Antibody Fv variants against a stress-response A/B barrel protein

The target is a stress-response A/B barrel domain-containing protein from Gammaproteobacteria: MIRHFVFVKFKDSLSDADVAEMVRLFARMADEIDEVAAFEYGPNNSTEGLTKGLEHCFNLTFATVADRDAYLPHPKHEAFKDVFVPTIADVMVFDYEVAE

The starting Fv is: VH: QVQLVQSGAEVKKPGSSVKVSCKASGGSFTVVTISWVRQAPGQGLEYLGWILVLASVTKYNEKFKGRVTITADKSTSTAYMELSSLRSEDTAVYYCARKDVPKRGEYEGKFYWGQGTMVTVSS VL: DVVMTQSPLSLPVTLGQPASISCRSSQSIVNRNGFTKLYWFQQRPGQSPRRLIYKVSNRDSGVPDRFSGSGSGTDFTLKISRVEAEDVGVYYCMQSLNFQYTFGQGTKLEIK

Structure prediction before any mutation:
Amino acid sequence: MIRHFVFVKFKDSLSDADVAEMVRLFARMADEIDEVAAFEYGPNNSTEGLTKGLEHCFNLTFATVADRDAYLPHPKHEAFKDVFVPTIADVMVFDYEVAE
Amino acid sequence: QVQLVQSGAEVKKPGSSVKVSCKASGGSFTVVTISWVRQAPGQGLEYLGWILVLASVTKYNEKFKGRVTITADKSTSTAYMELSSLRSEDTAVYYCARKDVPKRGEYEGKFYWGQGTMVTVSS
Amino acid sequence: DVVMTQSPLSLPVTLGQPASISCRSSQSIVNRNGFTKLYWFQQRPGQSPRRLIYKVSNRDSGVPDRFSGSGSGTDFTLKISRVEAEDVGVYYCMQSLNFQYTFGQGTKLEIK
């Protein structure tokens, strides 16, 4: 089982409503791709001063490495990125396999 | 069905500005990109820039940087392109083009063109 | 800037015969996910352009299957298996890597 984390800083020009729309669109893209087993989103609520400006977290779960590898080049993921990537100022991706 | 209707033809003097509108009907006007492309008489297509309407995020062709401004108004479903400091070589048909985010079950968003707006720059 | 170069610029063809249009990019137009951001547009006389092919080889909705796109790296081709009278017009390739669009010069297809 693979956890795929995408930590995002949106451009300052996005309102809270714009961010909410991007979150809904991300969730829809995840729902339409069979290889994605689960989707989760949350705003960063850490108070330690160590967020590095990455205030939004998207978490996808894949049953297998093969599912994650099929997701990355998926046409629906690519089409989503055409509207998502212009909105982001910074991004960090972190993947790991869940130990049993 | 989505339609793009552009403002009417314009005749402008050198050194002035022109603002072309592109009104969309049908479909949502938020998660869409509007591109602006021009075509001088007898010439090919030339990209000016685009806007992602949702967040007013713009990209411009460097050739026109400083002279072109692209905006959108969600409340009227209208995109605008303003070209300043007009020269005779800016005489062209100006097109808007819209790309939607794919609907459920689609692999690519629909692509629509406006009818074009003739802008003539002459003394 | 990525420069798109088409050949030929003028393409007279006999009705029912195949046509082939070449497009070359000055550098790779493949994004980090392996998608080649290469598109083909058709502009019939007196009309606005319309998209024919997206991402090298995918036909847009309503585009006849006599149109096909191919290529990789920097070399791309649009083919029409059997030219019909309605295919007269100018064909443009375009790249959209990094949300920066550049068009080829256009290829004028005419019936001879």

The site is mostly helical. VH Val31 and CDR-H2 cover a hydrophobic stretch that includes target Leu14, Met22, Leu25, Val83 and Pro86. Several acidic target residues form salt bridges: Asp18 with VH Lys74, Asp31 and Glu32 with VH Arg104, Glu78 with VL Lys37, and Asp82 with both VL Lys37 and VH Lys99. Numbering runs sequentially along each chain. All structures and binding effects here are model predictions, so experiments could tell a different story.

VH E106W, in CDR-H3, is predicted to be harmful relative to the start. Glu106 only grazes target Lys76, whereas tryptophan lies against target Leu25, Arg28, Met29, Lys76, Ala79 and Phe80 and makes a backbone hydrogen bond to Glu32. However, VH Pro102 loses target Ala79, VH Leu54 loses target Asp18, and VH Arg104 loses its bridge to target Asp31. Fitting the large ring may displace more than it is worth.

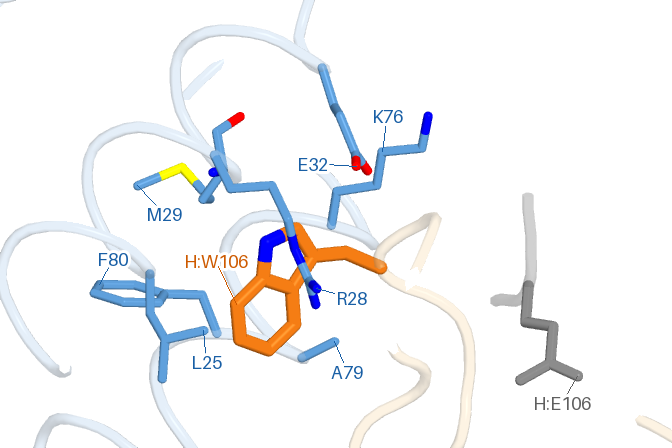
VH E106W, with the old binder laid onto the new pose, the old side chain in gray, the new in orange, and target residues including Leu25, Arg28, Lys76 and Phe80 in blue. In every panel, a dashed line is a polar contact in that particular model; some don't hold up in repeat predictions, and the text doesn't count them.

VH L54K, in CDR-H2, comes out behind the start in the prediction. Leucine rests on target Asp18, Glu21 and Met22. The nearby acids might seem to invite a lysine, but the variant has no reliable pose, so its contacts are unknown. Nonpolar packing may matter more here than charge pairing.

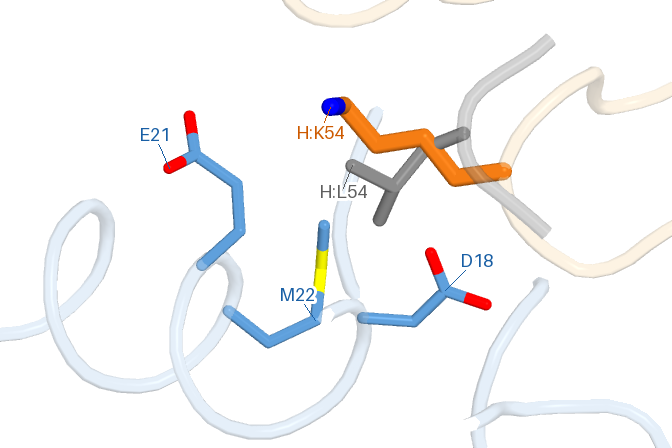
VH L54K with target Asp18, Glu21 and Met22.

With VH L52T and VH R104Q together, predicted binding is far weaker. In the start, Leu52 in CDR-H2 touches target Val83, and Arg104 in CDR-H3 bridges to target Asp31 and Glu32. The variant cannot be placed with confidence. It shortens a hydrophobic side chain and removes a charge at once, so this result cannot assign the loss to either.

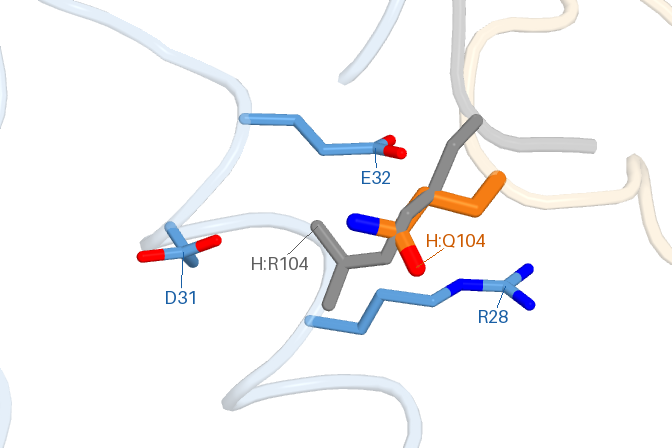
VH R104Q with target Arg28, Asp31 and Glu32.

VL R32Y, in CDR-L1, leaves computed binding about the same. Neither side chain keeps a consistent contact with the target, which probably explains the indifference. Nearby VL Phe35 picks up target His74 without apparent benefit, and the mutation is not kept.

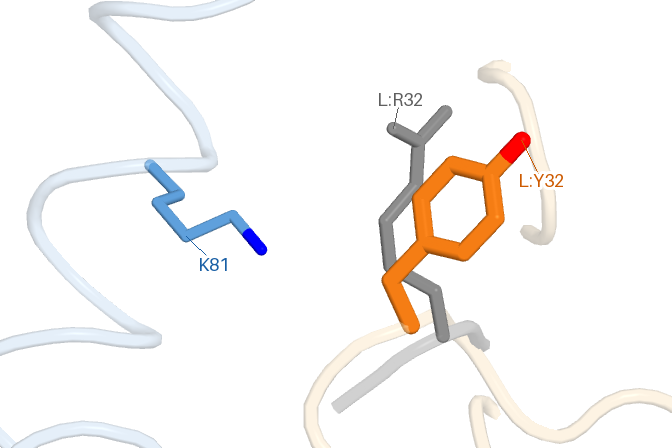
VL R32Y with target Lys81.

Combining VH A55D with VL F99R sends computed binding sharply down. VH Ala55 in CDR-H2 sits against target Leu14, and VL Phe99 in CDR-L3 lies on target Asp82 and Pro86. No trustworthy pose emerges for the variant. Both mutations put a charge where a nonpolar group was packed, and stripping water from a charge is costly, so either or both could be responsible.

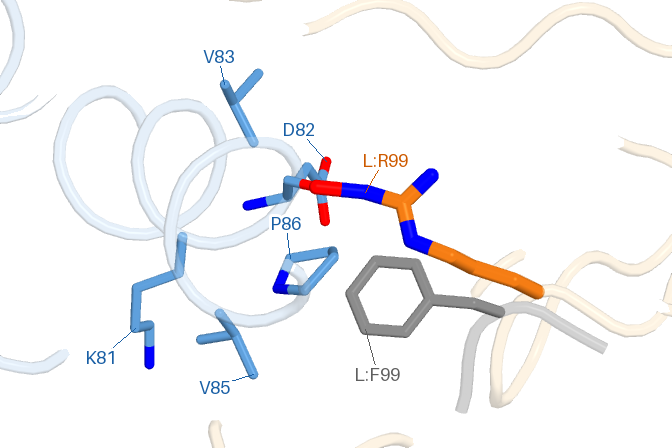
VL F99R with target Asp82, Val85, Pro86 and their neighbours.

VH Y107W, in CDR-H3, is predicted to be harmless, with no real gain. Tyrosine rests on target Pro75, while tryptophan spreads over His74, Pro75 and Lys76, and VL Asn33 gains target Leu72. The smaller ring seems to supply what this surface needs already.

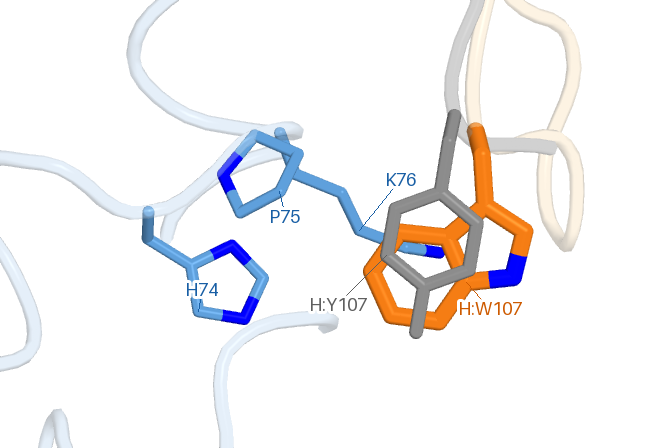
VH Y107W with target His74, Pro75 and Lys76.

VH V57Y, in CDR-H2, weakens predicted binding. Tyrosine keeps valine's contact with target Pro86 and adds Lys11, while VH Leu52 and Ala55 gain target Pro86 and Thr87, respectively. Over in CDR-H3, though, VH Arg104 loses its bridge to target Glu32. The added bulk may shift how the Fv sits, but the contacts do not settle the cause.

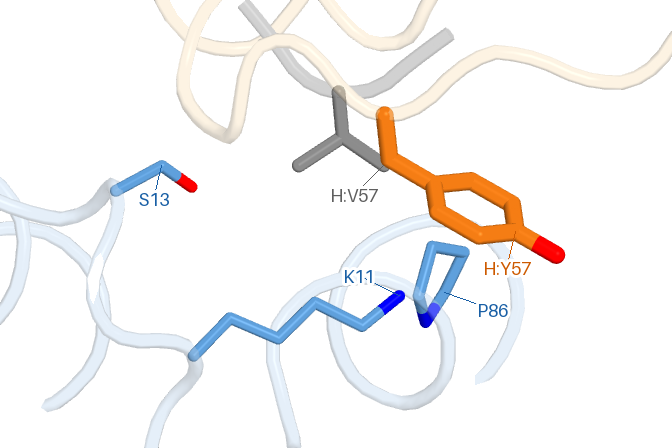
VH V57Y with target Lys11, Ser13 and Pro86.

VL N33T, in CDR-L1, comes out level with the start in the prediction. Asparagine hydrogen bonds to target Lys81, and threonine bonds to target Glu78 instead. That looks like an even trade between small polar side chains.

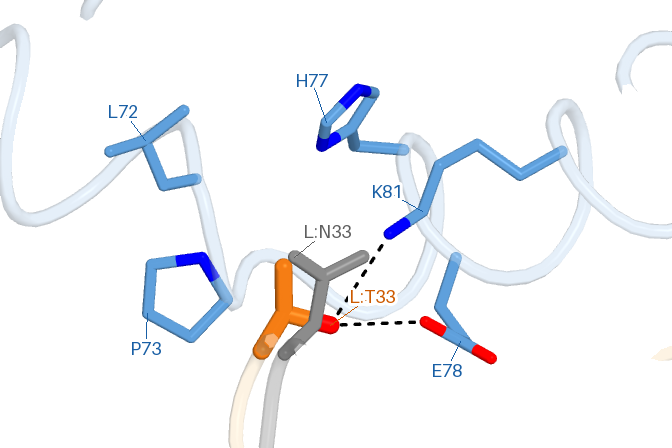
VL N33T with target Leu72, Pro73, His77, Glu78 and Lys81.

VH R104Y makes little difference to predicted binding. Arginine's salt bridges to target Asp31 and Glu32 give way to a hydrogen bond with Asp31 and ring packing against Arg28 and Glu32. VL Phe35 also gains target His74. A positive charge appears dispensable here, even beside these acids.

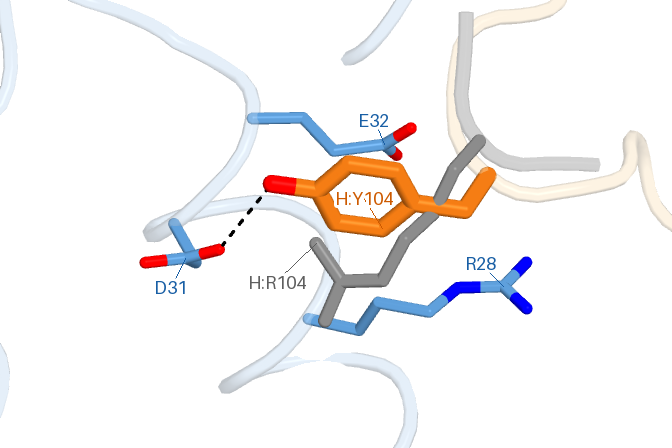
VH R104Y with target Arg28, Asp31 and Glu32.

VH L52Q is predicted to be neutral. Leucine's packing against target Val83 becomes a hydrogen bond to that residue's backbone. Other contacts reshuffle: among them, VH Val101 gains target Val83 and VH Ala55 gains Thr87, while VH Leu54 loses target Glu21 and VH Val57 loses Pro86. The changes seem to cancel, and the start remains the best design so far.

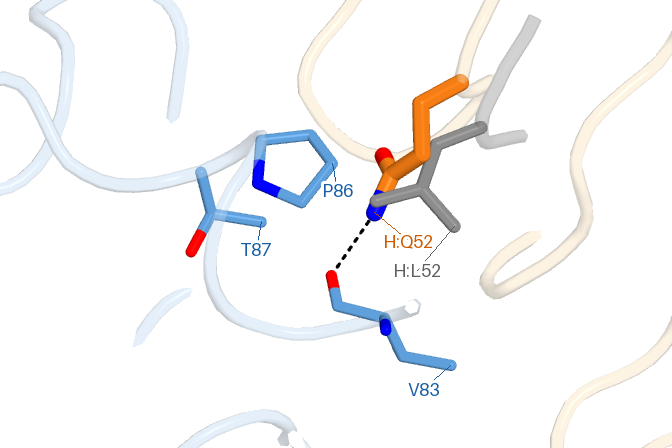
VH L52Q with target Val83, Pro86 and Thr87.

With VH T30Y, in CDR-H1, predicted binding is far stronger. Threonine has no lasting contact with the target, but tyrosine hydrogen bonds to target Asp18 and lies against Glu21. VH Leu54 also gains target Leu14, although VH Leu52 loosens from target Val83 and VH Lys74 loses its bridge to Asp18. The likely advantage is that an idle position now reaches the helix, with a hydroxyl suited to a carboxylate and a ring that can cover glutamate's carbon chain. This variant becomes the best design so far.

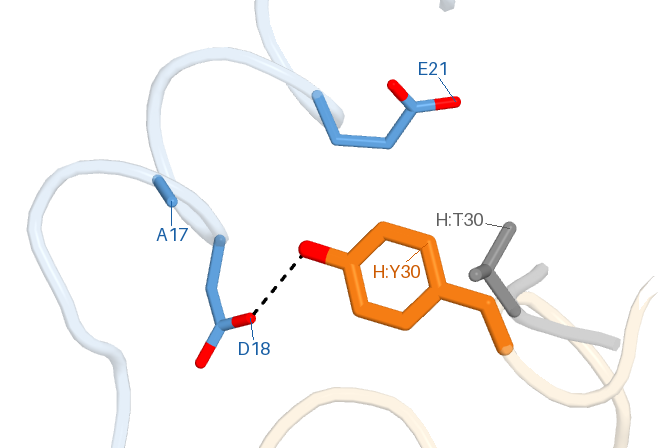
VH T30Y with target Ala17, Asp18 and Glu21.

Adding VH R104E and VL N33D to that design leaves computed binding roughly unchanged. VH Glu104 still leans on target Glu32, now like charge against like, and arginine's bridge to Asp31 is gone. VL Asn33 only skims the target in this background, whereas aspartate bridges to target Lys81 while sitting close to the negative Glu78. The effects may both be small or may offset each other. The pair is not kept.

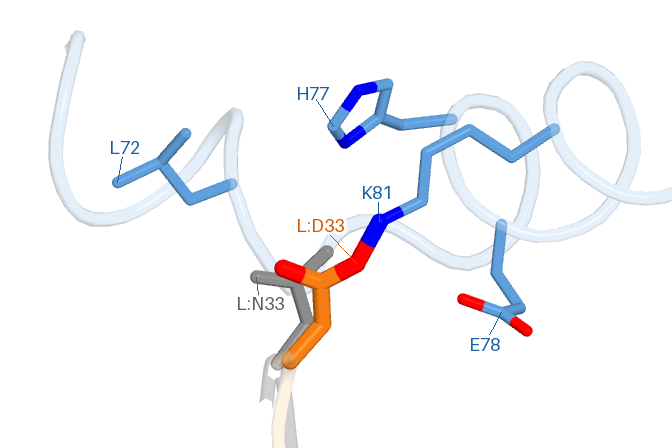
VL N33D, from the variant with VH R104E, beside target Leu72, His77, Glu78 and Lys81.

VH L52T on its own comes out behind the T30Y design in the prediction. Leucine brushes target Val83, Pro86 and Thr87, and threonine brushes only Pro86. VH Val57 moves from target Pro86 to Lys11, while VH Lys74 regains its bridge to target Asp18. Since glutamine is tolerated in the starting design, the trouble may be threonine's short, beta-branched shape more than its polarity. This mutation could also account for part of the earlier loss with R104Q.

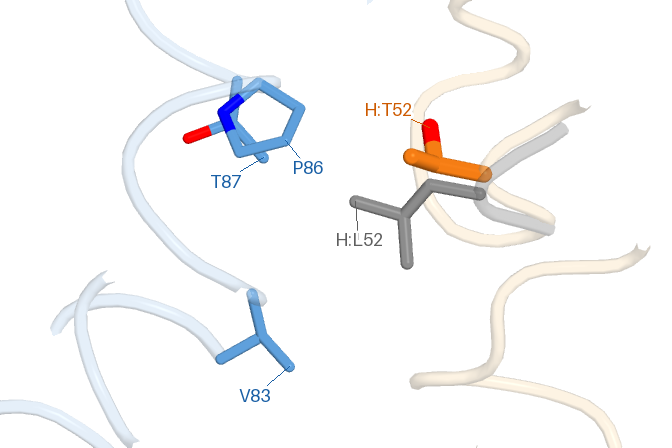
VH L52T with target Val83, Pro86 and Thr87.

VH V101Y together with VL N33D is predicted to be helpful on the T30Y design. In CDR-H3, valine hardly reaches target Leu25, Arg28 and Val83, whereas tyrosine packs against all of them and Phe80. VL Asp33 turns asparagine's glancing contacts into packing with target Leu72 and a bridge to Lys81, still near Glu78. Elsewhere, VH Leu52 regains target Val83, VH Ala55 gains Asp18, and VH Glu108 no longer sits near the like-charged target Asp82. Against that, VH Gly105 loses a backbone hydrogen bond to target Glu32, and VH Arg104 nears the positive target Arg28.

Filling a largely hydrophobic patch between helices with an aromatic ring is a plausible explanation, but neither mutation is tested alone, so the credit belongs to the pair. Both are carried forward.

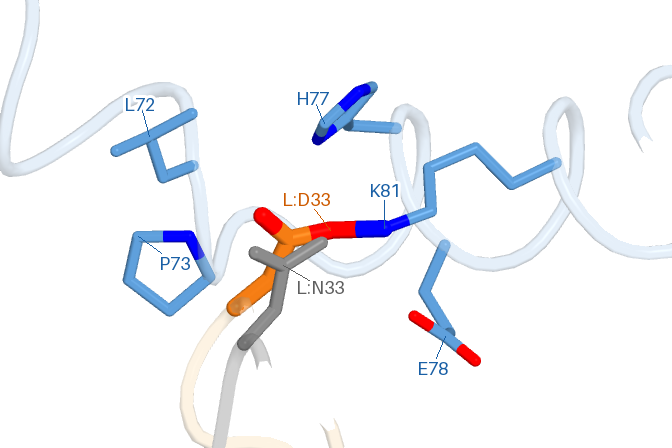
VL N33D, from the variant with VH V101Y, beside target Leu72, Pro73, His77, Glu78 and Lys81.

With VH A55G added, computed binding goes up. Alanine packs against target Leu14 and Asp18, while glycine instead makes a backbone hydrogen bond to target Ser13. Removing the methyl group may let CDR-H2 approach this target loop more closely or adopt a more suitable backbone shape. The gain comes even though VH Lys59 now lies near the like-charged target Lys11, and the mutation is kept.

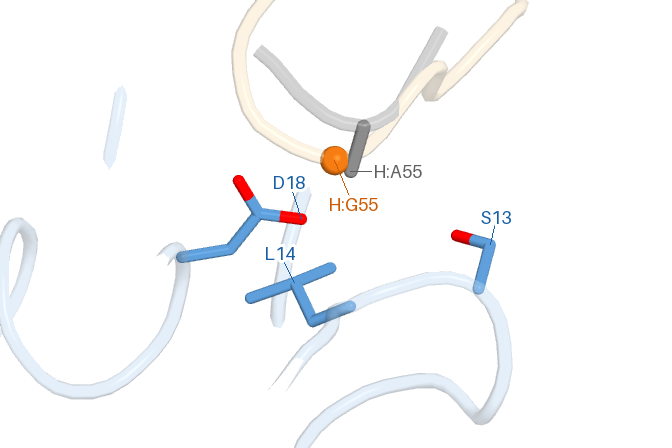
VH A55G with target Ser13, Leu14 and Asp18.

The best design overall carries VH T30Y, A55G and V101Y with VL N33D. Its predicted binding is far stronger than that of the start, and its interface is modelled with confidence.

Its sequence is: VH: QVQLVQSGAEVKKPGSSVKVSCKASGGSFYVVTISWVRQAPGQGLEYLGWILVLGSVTKYNEKFKGRVTITADKSTSTAYMELSSLRSEDTAVYYCARKDYPKRGEYEGKFYWGQGTMVTVSS VL: DVVMTQSPLSLPVTLGQPASISCRSSQSIVNRDGFTKLYWFQQRPGQSPRRLIYKVSNRDSGVPDRFSGSGSGTDFTLKISRVEAEDVGVYYCMQSLNFQYTFGQGTKLEIK

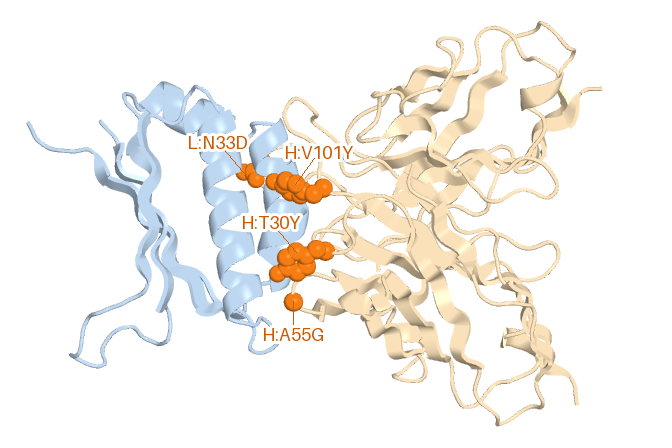
The whole final complex, with the target in pale blue, the binder in pale orange and the side chains that differ from the start as orange spheres.

The predictions favor a binder that covers the target's hydrophobic helical surface and meets its edges with polar groups. VH 30 does well with a tyrosine reaching target Asp18 and Glu21. A tyrosine at VH 101, over target Leu25, Arg28, Phe80 and Val83, is favored in combination with an aspartate at VL 33 facing target Lys81. CDR-H2 appears sensitive to shape, favoring leucine or glutamine at 52, leucine at 54, glycine at 55 and a compact valine at 57.

The modelled interface also rests on positions never varied alone. VH Val31, Trp50 and Pro102 and VL Phe35 and Phe99 supply nonpolar packing, while VH Lys99, VL Lys37 and VL Asn31 serve the acidic patch at target Glu78 and Asp82. There is more freedom at VH 104, at VL 32 and in the choice of tyrosine or tryptophan at VH 107.

The predictions argue against lysine at VH 54, threonine at VH 52, the paired charges at VH 55 and VL 99, tyrosine at VH 57 and tryptophan at VH 106. Those last two add contacts and still weaken computed binding, so a larger side chain has to be judged by what happens across the whole interface.